Biochemist: The target is a bacterial mechanosensitive ion channel, with this sequence: MSHRRLKETIGVRYNDFGVVEPIVADIRAMLATHDGIDTTQTLIVNFNAFVPSSLDIMVYTFTKTTVWVTFHEIKQDVLLRIGRIVESHGAEIAFPTQTVYLAQPEEPPEAMRPAAAPPAAR

The starting binder is a nanobody: QVQLVESGGGLVQAGGSLRLSCAASGITIKYLALAWYRQDPGKQRALVARIYPSGSTKYDDSVKGRFTISRDNAKNTVHLQMNSLKPEDTAVYYCNAYDYAKDRDYWGQGTQVTVSS

Predicted structure:
């Protein structure tokens, strides 16, 4: 109880699978030198789950402070740096997705539907 | 207190090779993202290559397949192997180190690379 636990799940897109391992390693390297993190305590950063819309990375570490307000300042700072690491690899934080197939029972299906609009910015 | 010192620049004929080196002092590079940037007169610095603490790399499209960035954490150095050099590669090259934990950049003073036709 002398330290506050920071436990977060960071979800990246399935399209970013190829960079999950270096993202994990870079987050671990960042935490190992972060002034607000107590590196004498447990520090875990691992790819942890395939979930419906994301590849989940578990972050588990402790802050040096026990002060509630200071803990949240450190947590925000850590989360922002994790975001930079994800972005630096060309990856993105995942958002809920679904695939929709459009078919009507009384119309013959055409071949797989082409994109309906010009390419949008990615 | 922190210093990055580039070396290995110079004049080379097109098609030739150079190896740039950057020695860091006052900081250990193990946890840093390291990069080489180039600067043309009157222009902004542009990323050429980056190597992450993980060892993962990224390259500008114009140098892919010709340049290789590497790090030696034991010697506290980063290198850029520049092969198949073109006159368009002529620029001042800067070593950069970024500390994610402190959100801080360190820059070297630059080394001139000149590629003649």
């Amino acid at each position: 109880m002398s330290h506050r636990r920071l436990k977060e799940t960071i979800g990246v897109r399935y399209n970013d699978f190829g960079v999950v391992e270096p993202i994990v390693a870079d987050i671990r390297a960042m935490l190992a030198t972060h002034d607000g993190i107590d590196t004498t305590q447990t520090l875990i950063v691992n790819f942890n789950a395939f979930v419906p819309s994301s590849l989940d990375i578990m972050v588990y570490t402790f802050t040096k402070t026990t002060v509630w307000v200071t803990f949240h300042e450190i947590k925000q700072d850590v989360l922002l740096r994790i975001g930079r690491i994800v972005e630096s690899h060309g990856a993105e934080i995942a958002f809920p997705t679904q695939t929709v197939y459009l078919a009507q029972p009384e119309e013959p299906p055409e071949a797989m539907r082409p994109a309906a609009a010009p390419p949008a910015a990615r | 207190q922190v210093q990055l010192v580039e070396s290995g620049g110079g004049l080379v004929q097109a098609g030739g090779s150079l190896r740039l080196s950057c020695a860091a002092s006052g900081i250990t590079i193990k946890y840093l993202a390291l990069a080489w940037y180039r600067q043309d007169p009157g222009k902004q610095r542009a990323l050429v290559a980056r190597i992450y603490p993980s060892g993962s790399t990224k390259y500008d499209d114009s140098v892919k397949g010709r340049f290789t960035i590497s790090r030696d954490n034991a010697k506290n150095t980063v290198h850029l192997q520049m092969n198949s050099l073109k006159p368009e590669d002529t620029a001042v090259y800067y070593c950069n180190a970024y500390d994610y934990a402190k959100d801080r950049d360190y820059w070297g003073q630059g080394t001139q690379v000149t590629v003649s036709s």

Where do they meet?

Structural biologist: All structures and outcomes here are inferred by computation, not observed. Numbering runs sequentially along each chain, without an antibody scheme. The site spans two helical stretches of the target, P22 to T33 and R81 to H89, plus loop residues H34 and D35. The binder's CDR1 lays Y31 over target A29, A32 and T33, while CDR2 reaches target P22, D26, S88 and H89. From CDR3, Y100 rests on the target's hydrophobic M30 and I85, and K102 and D103 form salt bridges with target D35 and R84.

Biochemist: What does the first round, Y52→S + A101→G, do?

Structural biologist: It is predicted to be helpful and becomes the running best. In CDR2, Y52 lies against target S88 and H89 and hydrogen-bonds to the S88 backbone; serine only grazes target D26. In CDR3, glycine trades alanine's packing on target T33 and H34, and its backbone hydrogen bond to R81, for a backbone bond to T33. Binder D99 and K102 also gain hydrogen bonds to T33, although other contacts go, including the D103 salt bridge. Smaller residues may let CDR3 settle closer to T33, but neither substitution can take sole credit.

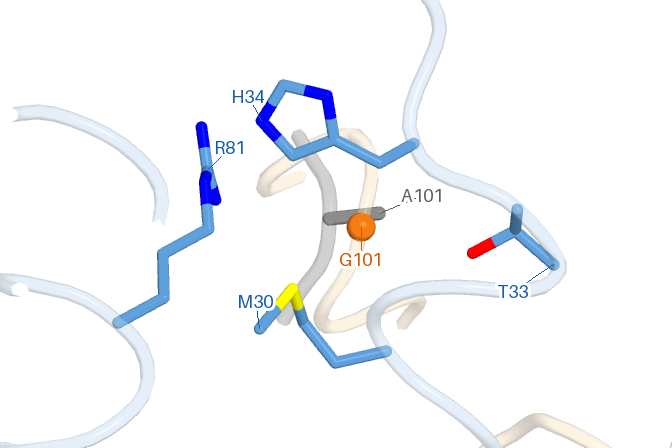
A101→G, with the old side chain in gray, the new residue in orange and target M30, T33, H34 and R81 in blue. Here and below, any dashes link polar atoms that lie close in one sampled model; the discussion ignores those that don't recur across predictions.

Biochemist: Building on that, what about S54→N + D99→E?

Structural biologist: The pair scores below the running best. Binder S54 hydrogen-bonds to target D26 through both backbone and side chain; asparagine loses those bonds and lies against target P22 and A25. In CDR3, glutamate still touches target T33 but lacks aspartate's hydrogen bond, and the whole binder shifts. Both replacements may be too long for these close polar contacts.

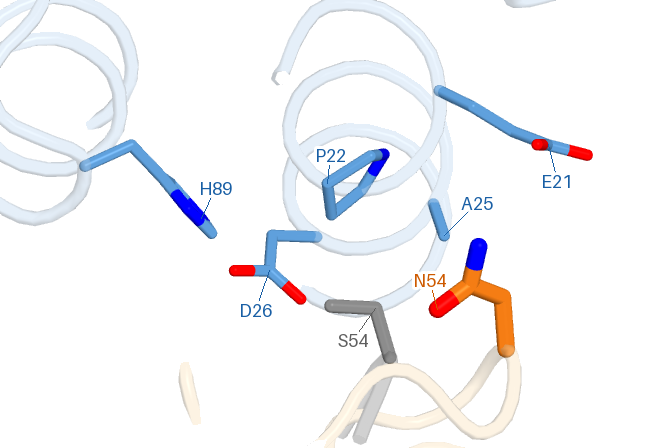
S54→N beside target P22, A25 and D26.

Biochemist: And P53→N + S54→V + Y98→F?

Structural biologist: That is expected to be a far weaker binder, with no reliable placement on the target. It removes the proline lying on target A29 and the serine hydroxyl that bonds to target D26, whereas binder Y98 has no consistent contact to lose. I suspect the CDR2 substitutions.

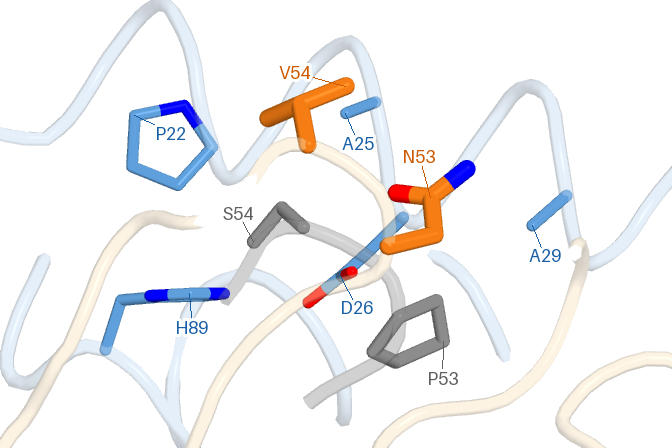
S54→V and P53→N near target P22, D26 and A29.

Biochemist: How does S56→R + Y100→I fare?

Structural biologist: It is predicted to be harmful. Binder S56, in CDR2, only brushes target P22 and H89, while arginine packs against both and hydrogen-bonds to H89. Isoleucine keeps tyrosine's contacts with target M30 and I85 and the backbone bond to R81. The contacts don't explain the decline.

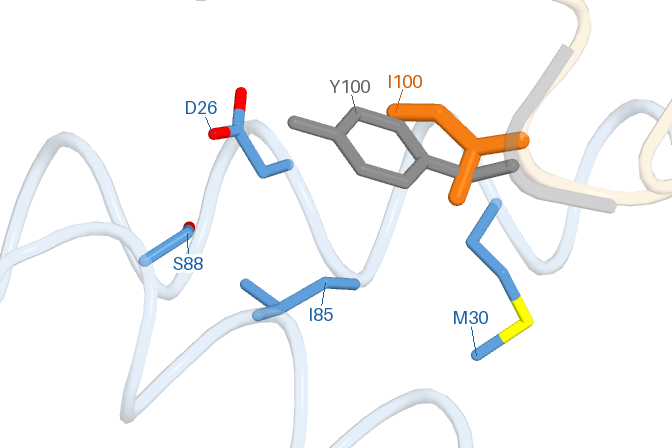
Y100→I with target D26, M30, I85 and S88.

Biochemist: What happens with Y31→D + S52→Y + Y100→F?

Structural biologist: It scores about level with the running best, which stays. Aspartate at 31 keeps target A29 and T33 but loses A32, and tyrosine at 52 leans on target D26 and H89. Phenylalanine preserves the contacts of binder Y100, suggesting that its hydroxyl is dispensable, though gains and losses could be cancelling.

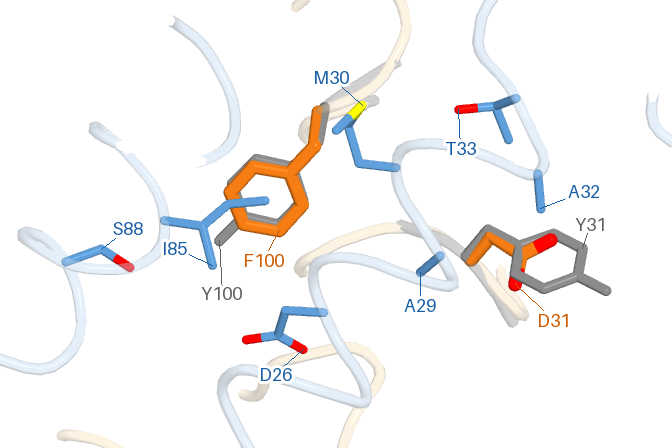
Y100→F and Y31→D near target A29, M30, T33 and I85.

Biochemist: And Y98→F by itself?

Structural biologist: It is predicted to be harmless, with no gain, and isn't carried forward. Neither ring at this CDR3 position engages the target steadily. That strengthens the suspicion that CDR2 accounts for the third round's result.

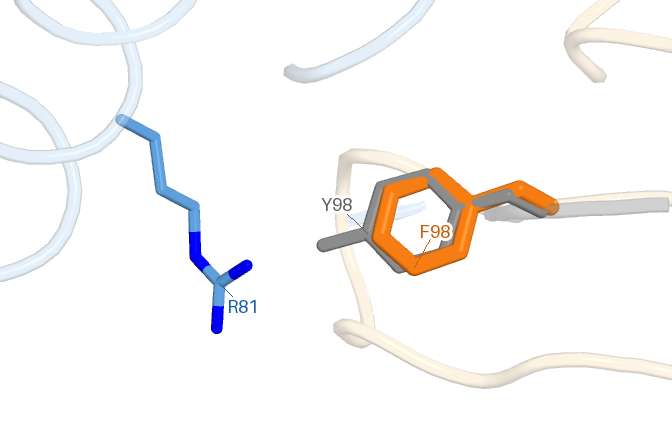
Y98→F shown with target R81.

Biochemist: What about S52→Y + S54→H + D103→Y?

Structural biologist: This scores far below the running best, and no dependable complex emerges. Binder S52 and D103 only skim target D26 and R81, respectively, and tyrosine at 52 is accommodated in other designs. The likeliest cost is swapping the small S54, bonded to target D26, for a bulky ring.

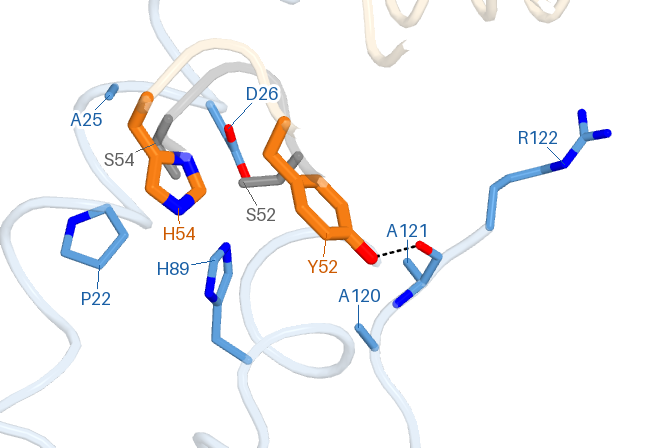
S54→H and S52→Y near target P22, D26 and H89.

Biochemist: Within CDR3, how does G101→Y + K102→R do?

Structural biologist: It is predicted to be very harmful, leaving the binder's position uncertain. In the running best, G101 bonds through its backbone to target T33, and K102 bonds to the T33 backbone while pairing with target D35. Arginine retains the positive charge, so crowding by tyrosine seems the more plausible cause.

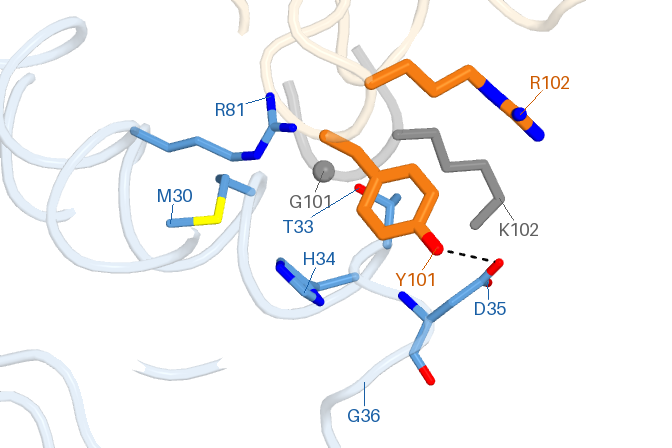
G101→Y and K102→R beside target T33, H34 and D35.

Biochemist: And Y31→D + S52→F + G101→A?

Structural biologist: A much weaker binder is expected. Phenylalanine reaches target D26, S88 and H89, and alanine lies against target M30, T33 and H34. However, the hydrogen bonds from binder 99 and 101 to T33 disappear, and binder 31 and 53 both come off target A29. Extra packing apparently doesn't compensate for a loosened hold on that helix.

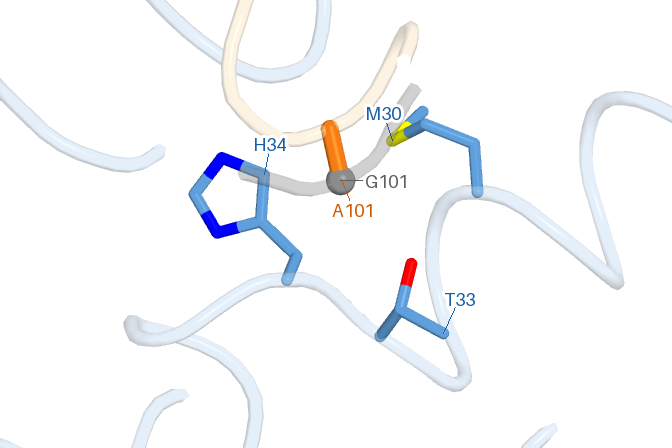
G101→A with target M30, T33 and H34.

Biochemist: What comes of S56→A + D99→S?

Structural biologist: It scores below the running best. Alanine at 56 makes the same faint contacts as serine. At 99, serine gives up aspartate's hydrogen bond and most of its packing with target T33, and binder K102 loses its bond there too. Together with the glutamate variant, this suggests that aspartate has a suitable reach for T33.

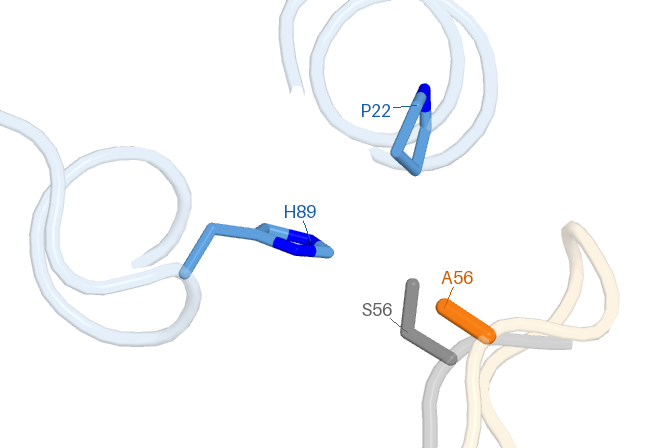
S56→A near target P22 and H89.

Biochemist: What does G101→W do alone?

Structural biologist: It is predicted to be severely harmful, and the binder has no credible docked position. Here the loss belongs to a single substitution. Glycine brings the binder's backbone right up to target T33, probably leaving no room for an indole; it may also permit a loop shape that other residues resist.

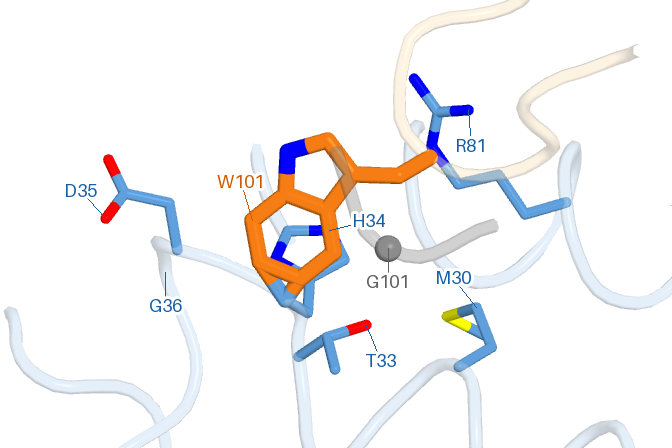
G101→W with target M30, T33, H34 and R81.

Biochemist: And Y31→R + G101→L?

Structural biologist: That scores far below the running best, with no trustworthy arrangement to inspect. Arginine puts a charge where binder Y31 covers target A29, A32 and T33, which may contribute, but leucine at 101 fits the same crowding explanation as tryptophan.

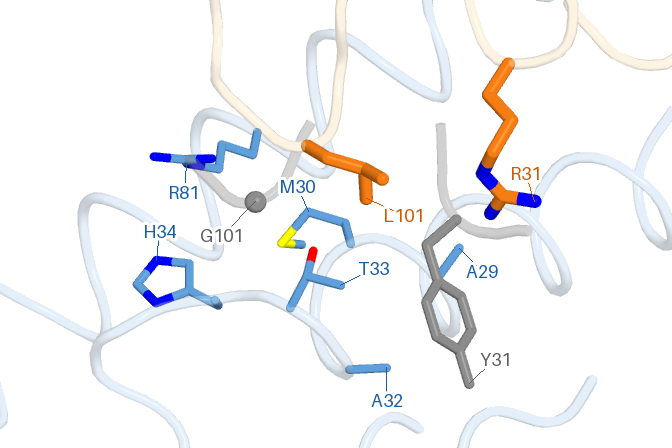
G101→L and Y31→R near target A29, T33 and H34.

Biochemist: How about P53→F?

Structural biologist: It is expected to be a far weaker binder, and its placement is unresolved. Proline sits compactly on target A29 and restricts the CDR2 backbone. Phenylalanine adds bulk and removes that restraint, and either could matter.

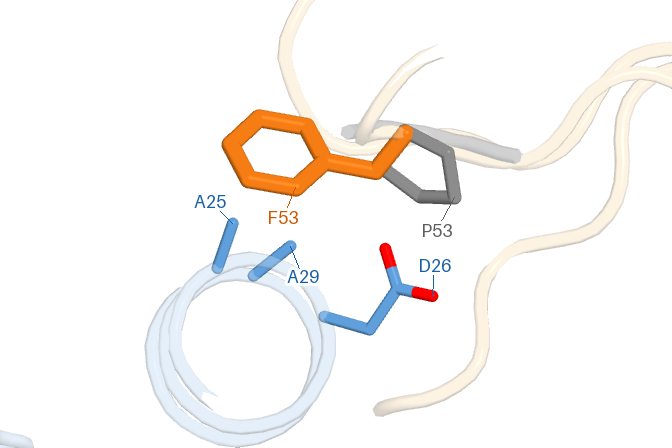
P53→F beside target A25, D26 and A29.

Biochemist: What about Y31→N + S54→A + G101→F?

Structural biologist: The combination is predicted to be very harmful and yields no convincing complex. Alanine lacks the hydroxyl that bonds to target D26, phenylalanine puts a ring beside target T33, and asparagine shrinks the CDR1 side chain over target A29. Their effects can't be separated.

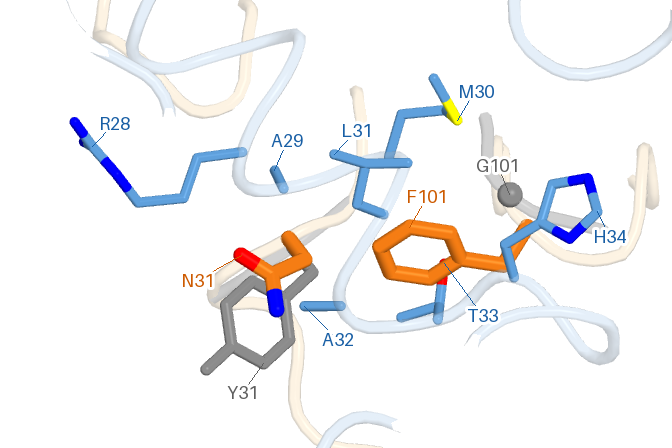
G101→F and Y31→N, laid onto the earlier design's pose, near target A29, M30, T33 and H34.

Biochemist: And Y31→N + S56→A + Y100→W?

Structural biologist: This scores far above the running best and replaces it. Tryptophan keeps the packing on target M30 and I85 and the backbone bond to R81, and extends to D26. Asparagine holds target A29 and T33 while releasing A32, and alanine just brushes target H89. New hydrogen bonds join binder R50 to the target's S88 backbone and binder S52 to target D26. The larger ring plausibly covers the hydrophobic patch between the helices better, but no variant isolates it. All three substitutions carry forward.

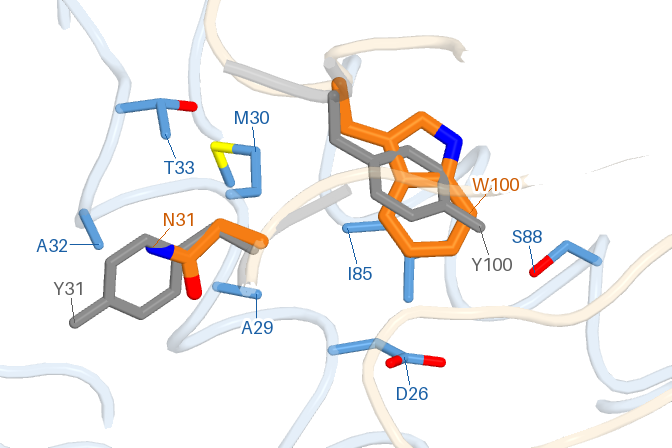
Y100→W and Y31→N with target D26, A29, M30, T33 and I85.

Biochemist: From there, what does N31→T + Y98→M do?

Structural biologist: A weaker binder is expected. Threonine touches target A29 and T33 just as asparagine does. Methionine loses tyrosine's glancing contact with target R81, while binder D103 gains a salt bridge to that arginine. These changes offer no clear reason for the drop.

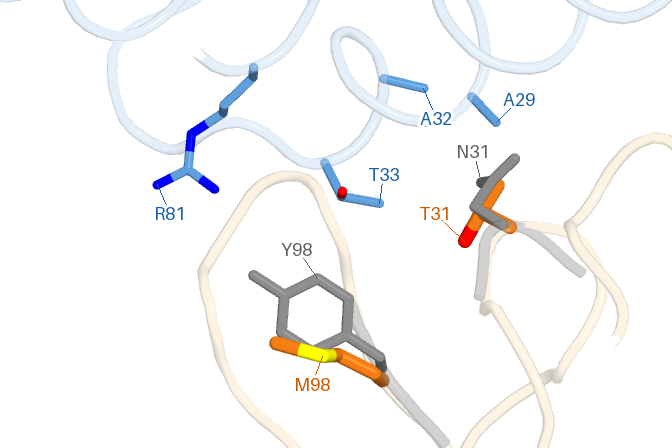
N31→T and Y98→M near target A29, T33 and R81.

Biochemist: And Y98→R + D99→G + G101→S?

Structural biologist: It scores far below the running best, and the binder can't be placed with confidence. Glycine at 99 deletes the side chain that bonds to target T33, serine adds one at the seemingly tight position 101, and arginine may bring positive charge near target R81. Any of these could unsettle CDR3.

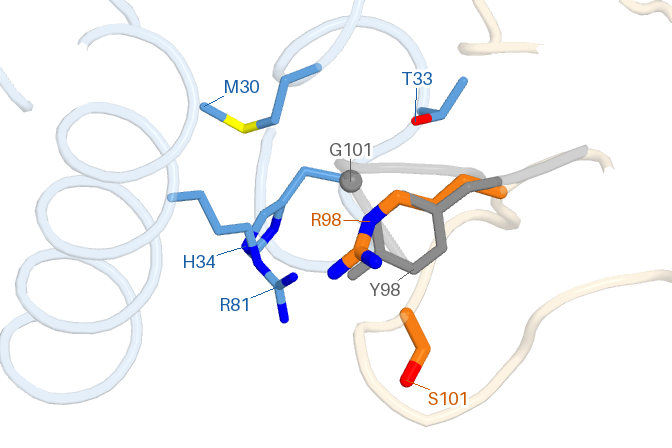
G101→S and Y98→R, laid onto the earlier design's pose, with target M30, T33, H34 and R81.

Biochemist: What about S52→M?

Structural biologist: It is predicted to be helpful and gives a new running best. Methionine replaces serine's hydrogen bond to target D26 with packing against the same residue. Meanwhile, binder W100 leaves D26 and gains target R84 and S88. The flexible methionine may fill space beside D26 and nudge the indole toward the other helix.

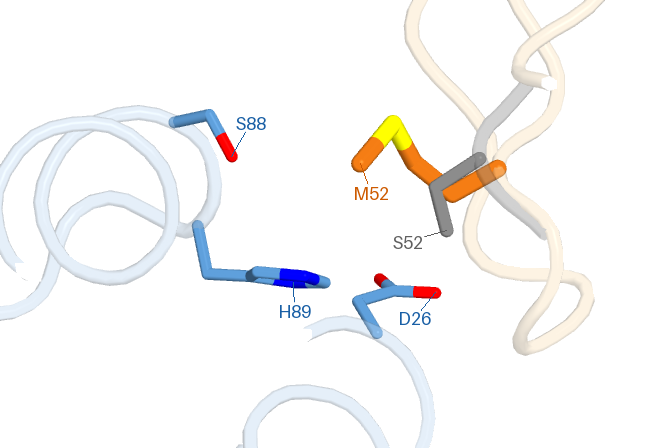
S52→M beside target D26, S88 and H89.

Biochemist: And M52→L + G101→L?

Structural biologist: That is expected to be a much weaker binder, without a reliable bound structure. Branched leucine may fit against target D26 less well than methionine. The stronger suspect is binder 101, where glycine lightly touches target M30, T33, H34 and R81, and every variant with a bulky replacement fares badly.

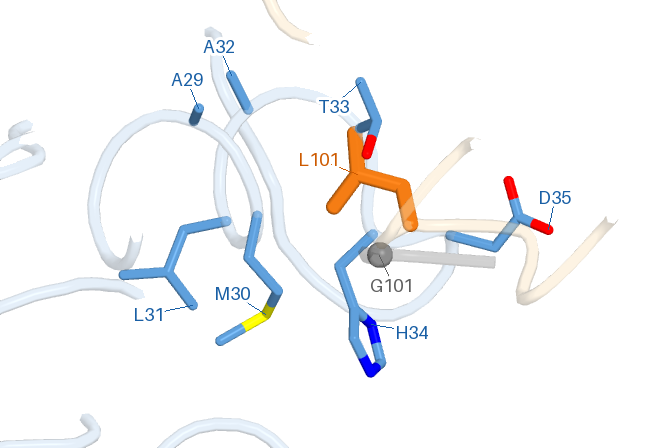
G101→L, laid onto the earlier design's pose, near target M30, T33 and H34.

Biochemist: Which design is best overall?

Structural biologist: The one from the S52→M round, which scores far above the start. It carries Y31→N + Y52→M + S56→A + Y100→W + A101→G, and its sequence is: QVQLVESGGGLVQAGGSLRLSCAASGITIKNLALAWYRQDPGKQRALVARIMPSGATKYDDSVKGRFTISRDNAKNTVHLQMNSLKPEDTAVYYCNAYDWGKDRDYWGQGTQVTVSS

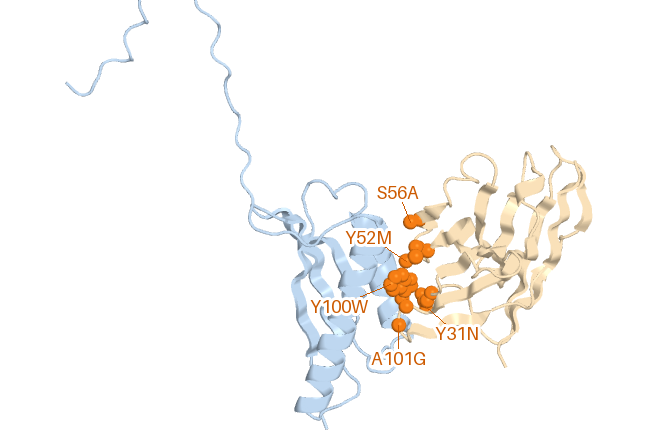
The whole final complex, with the target pale blue, the binder pale orange and side chains that differ from the start as orange spheres.

Biochemist: So what does this target want from a binder?

Structural biologist: The predictions favor a large aromatic at binder 100, tryptophan in the best design, over target M30 and I85, with polar anchors on either side. In CDR2, they favor a small hydroxyl at 54 for target D26, proline at 53 against target A29, and methionine over serine at 52, with R50 bonding to the target's S88 backbone. In CDR3, they favor aspartate at 99 for target T33, glycine at 101, and lysine at 102 facing target D35. Binder 31 reaches target A29 and T33 with several side chains, so its preference is less certain, and 98 can spare its hydroxyl.

They disfavor bulk at binder 101 or 53, each shown by a single substitution. Every variant replacing S54 or D99 also scores lower, though always alongside other changes. Added contacts alone are a poor guide: the predicted gains come in designs that keep the hydrogen bonds from S54 to target D26 and from D99 to target T33.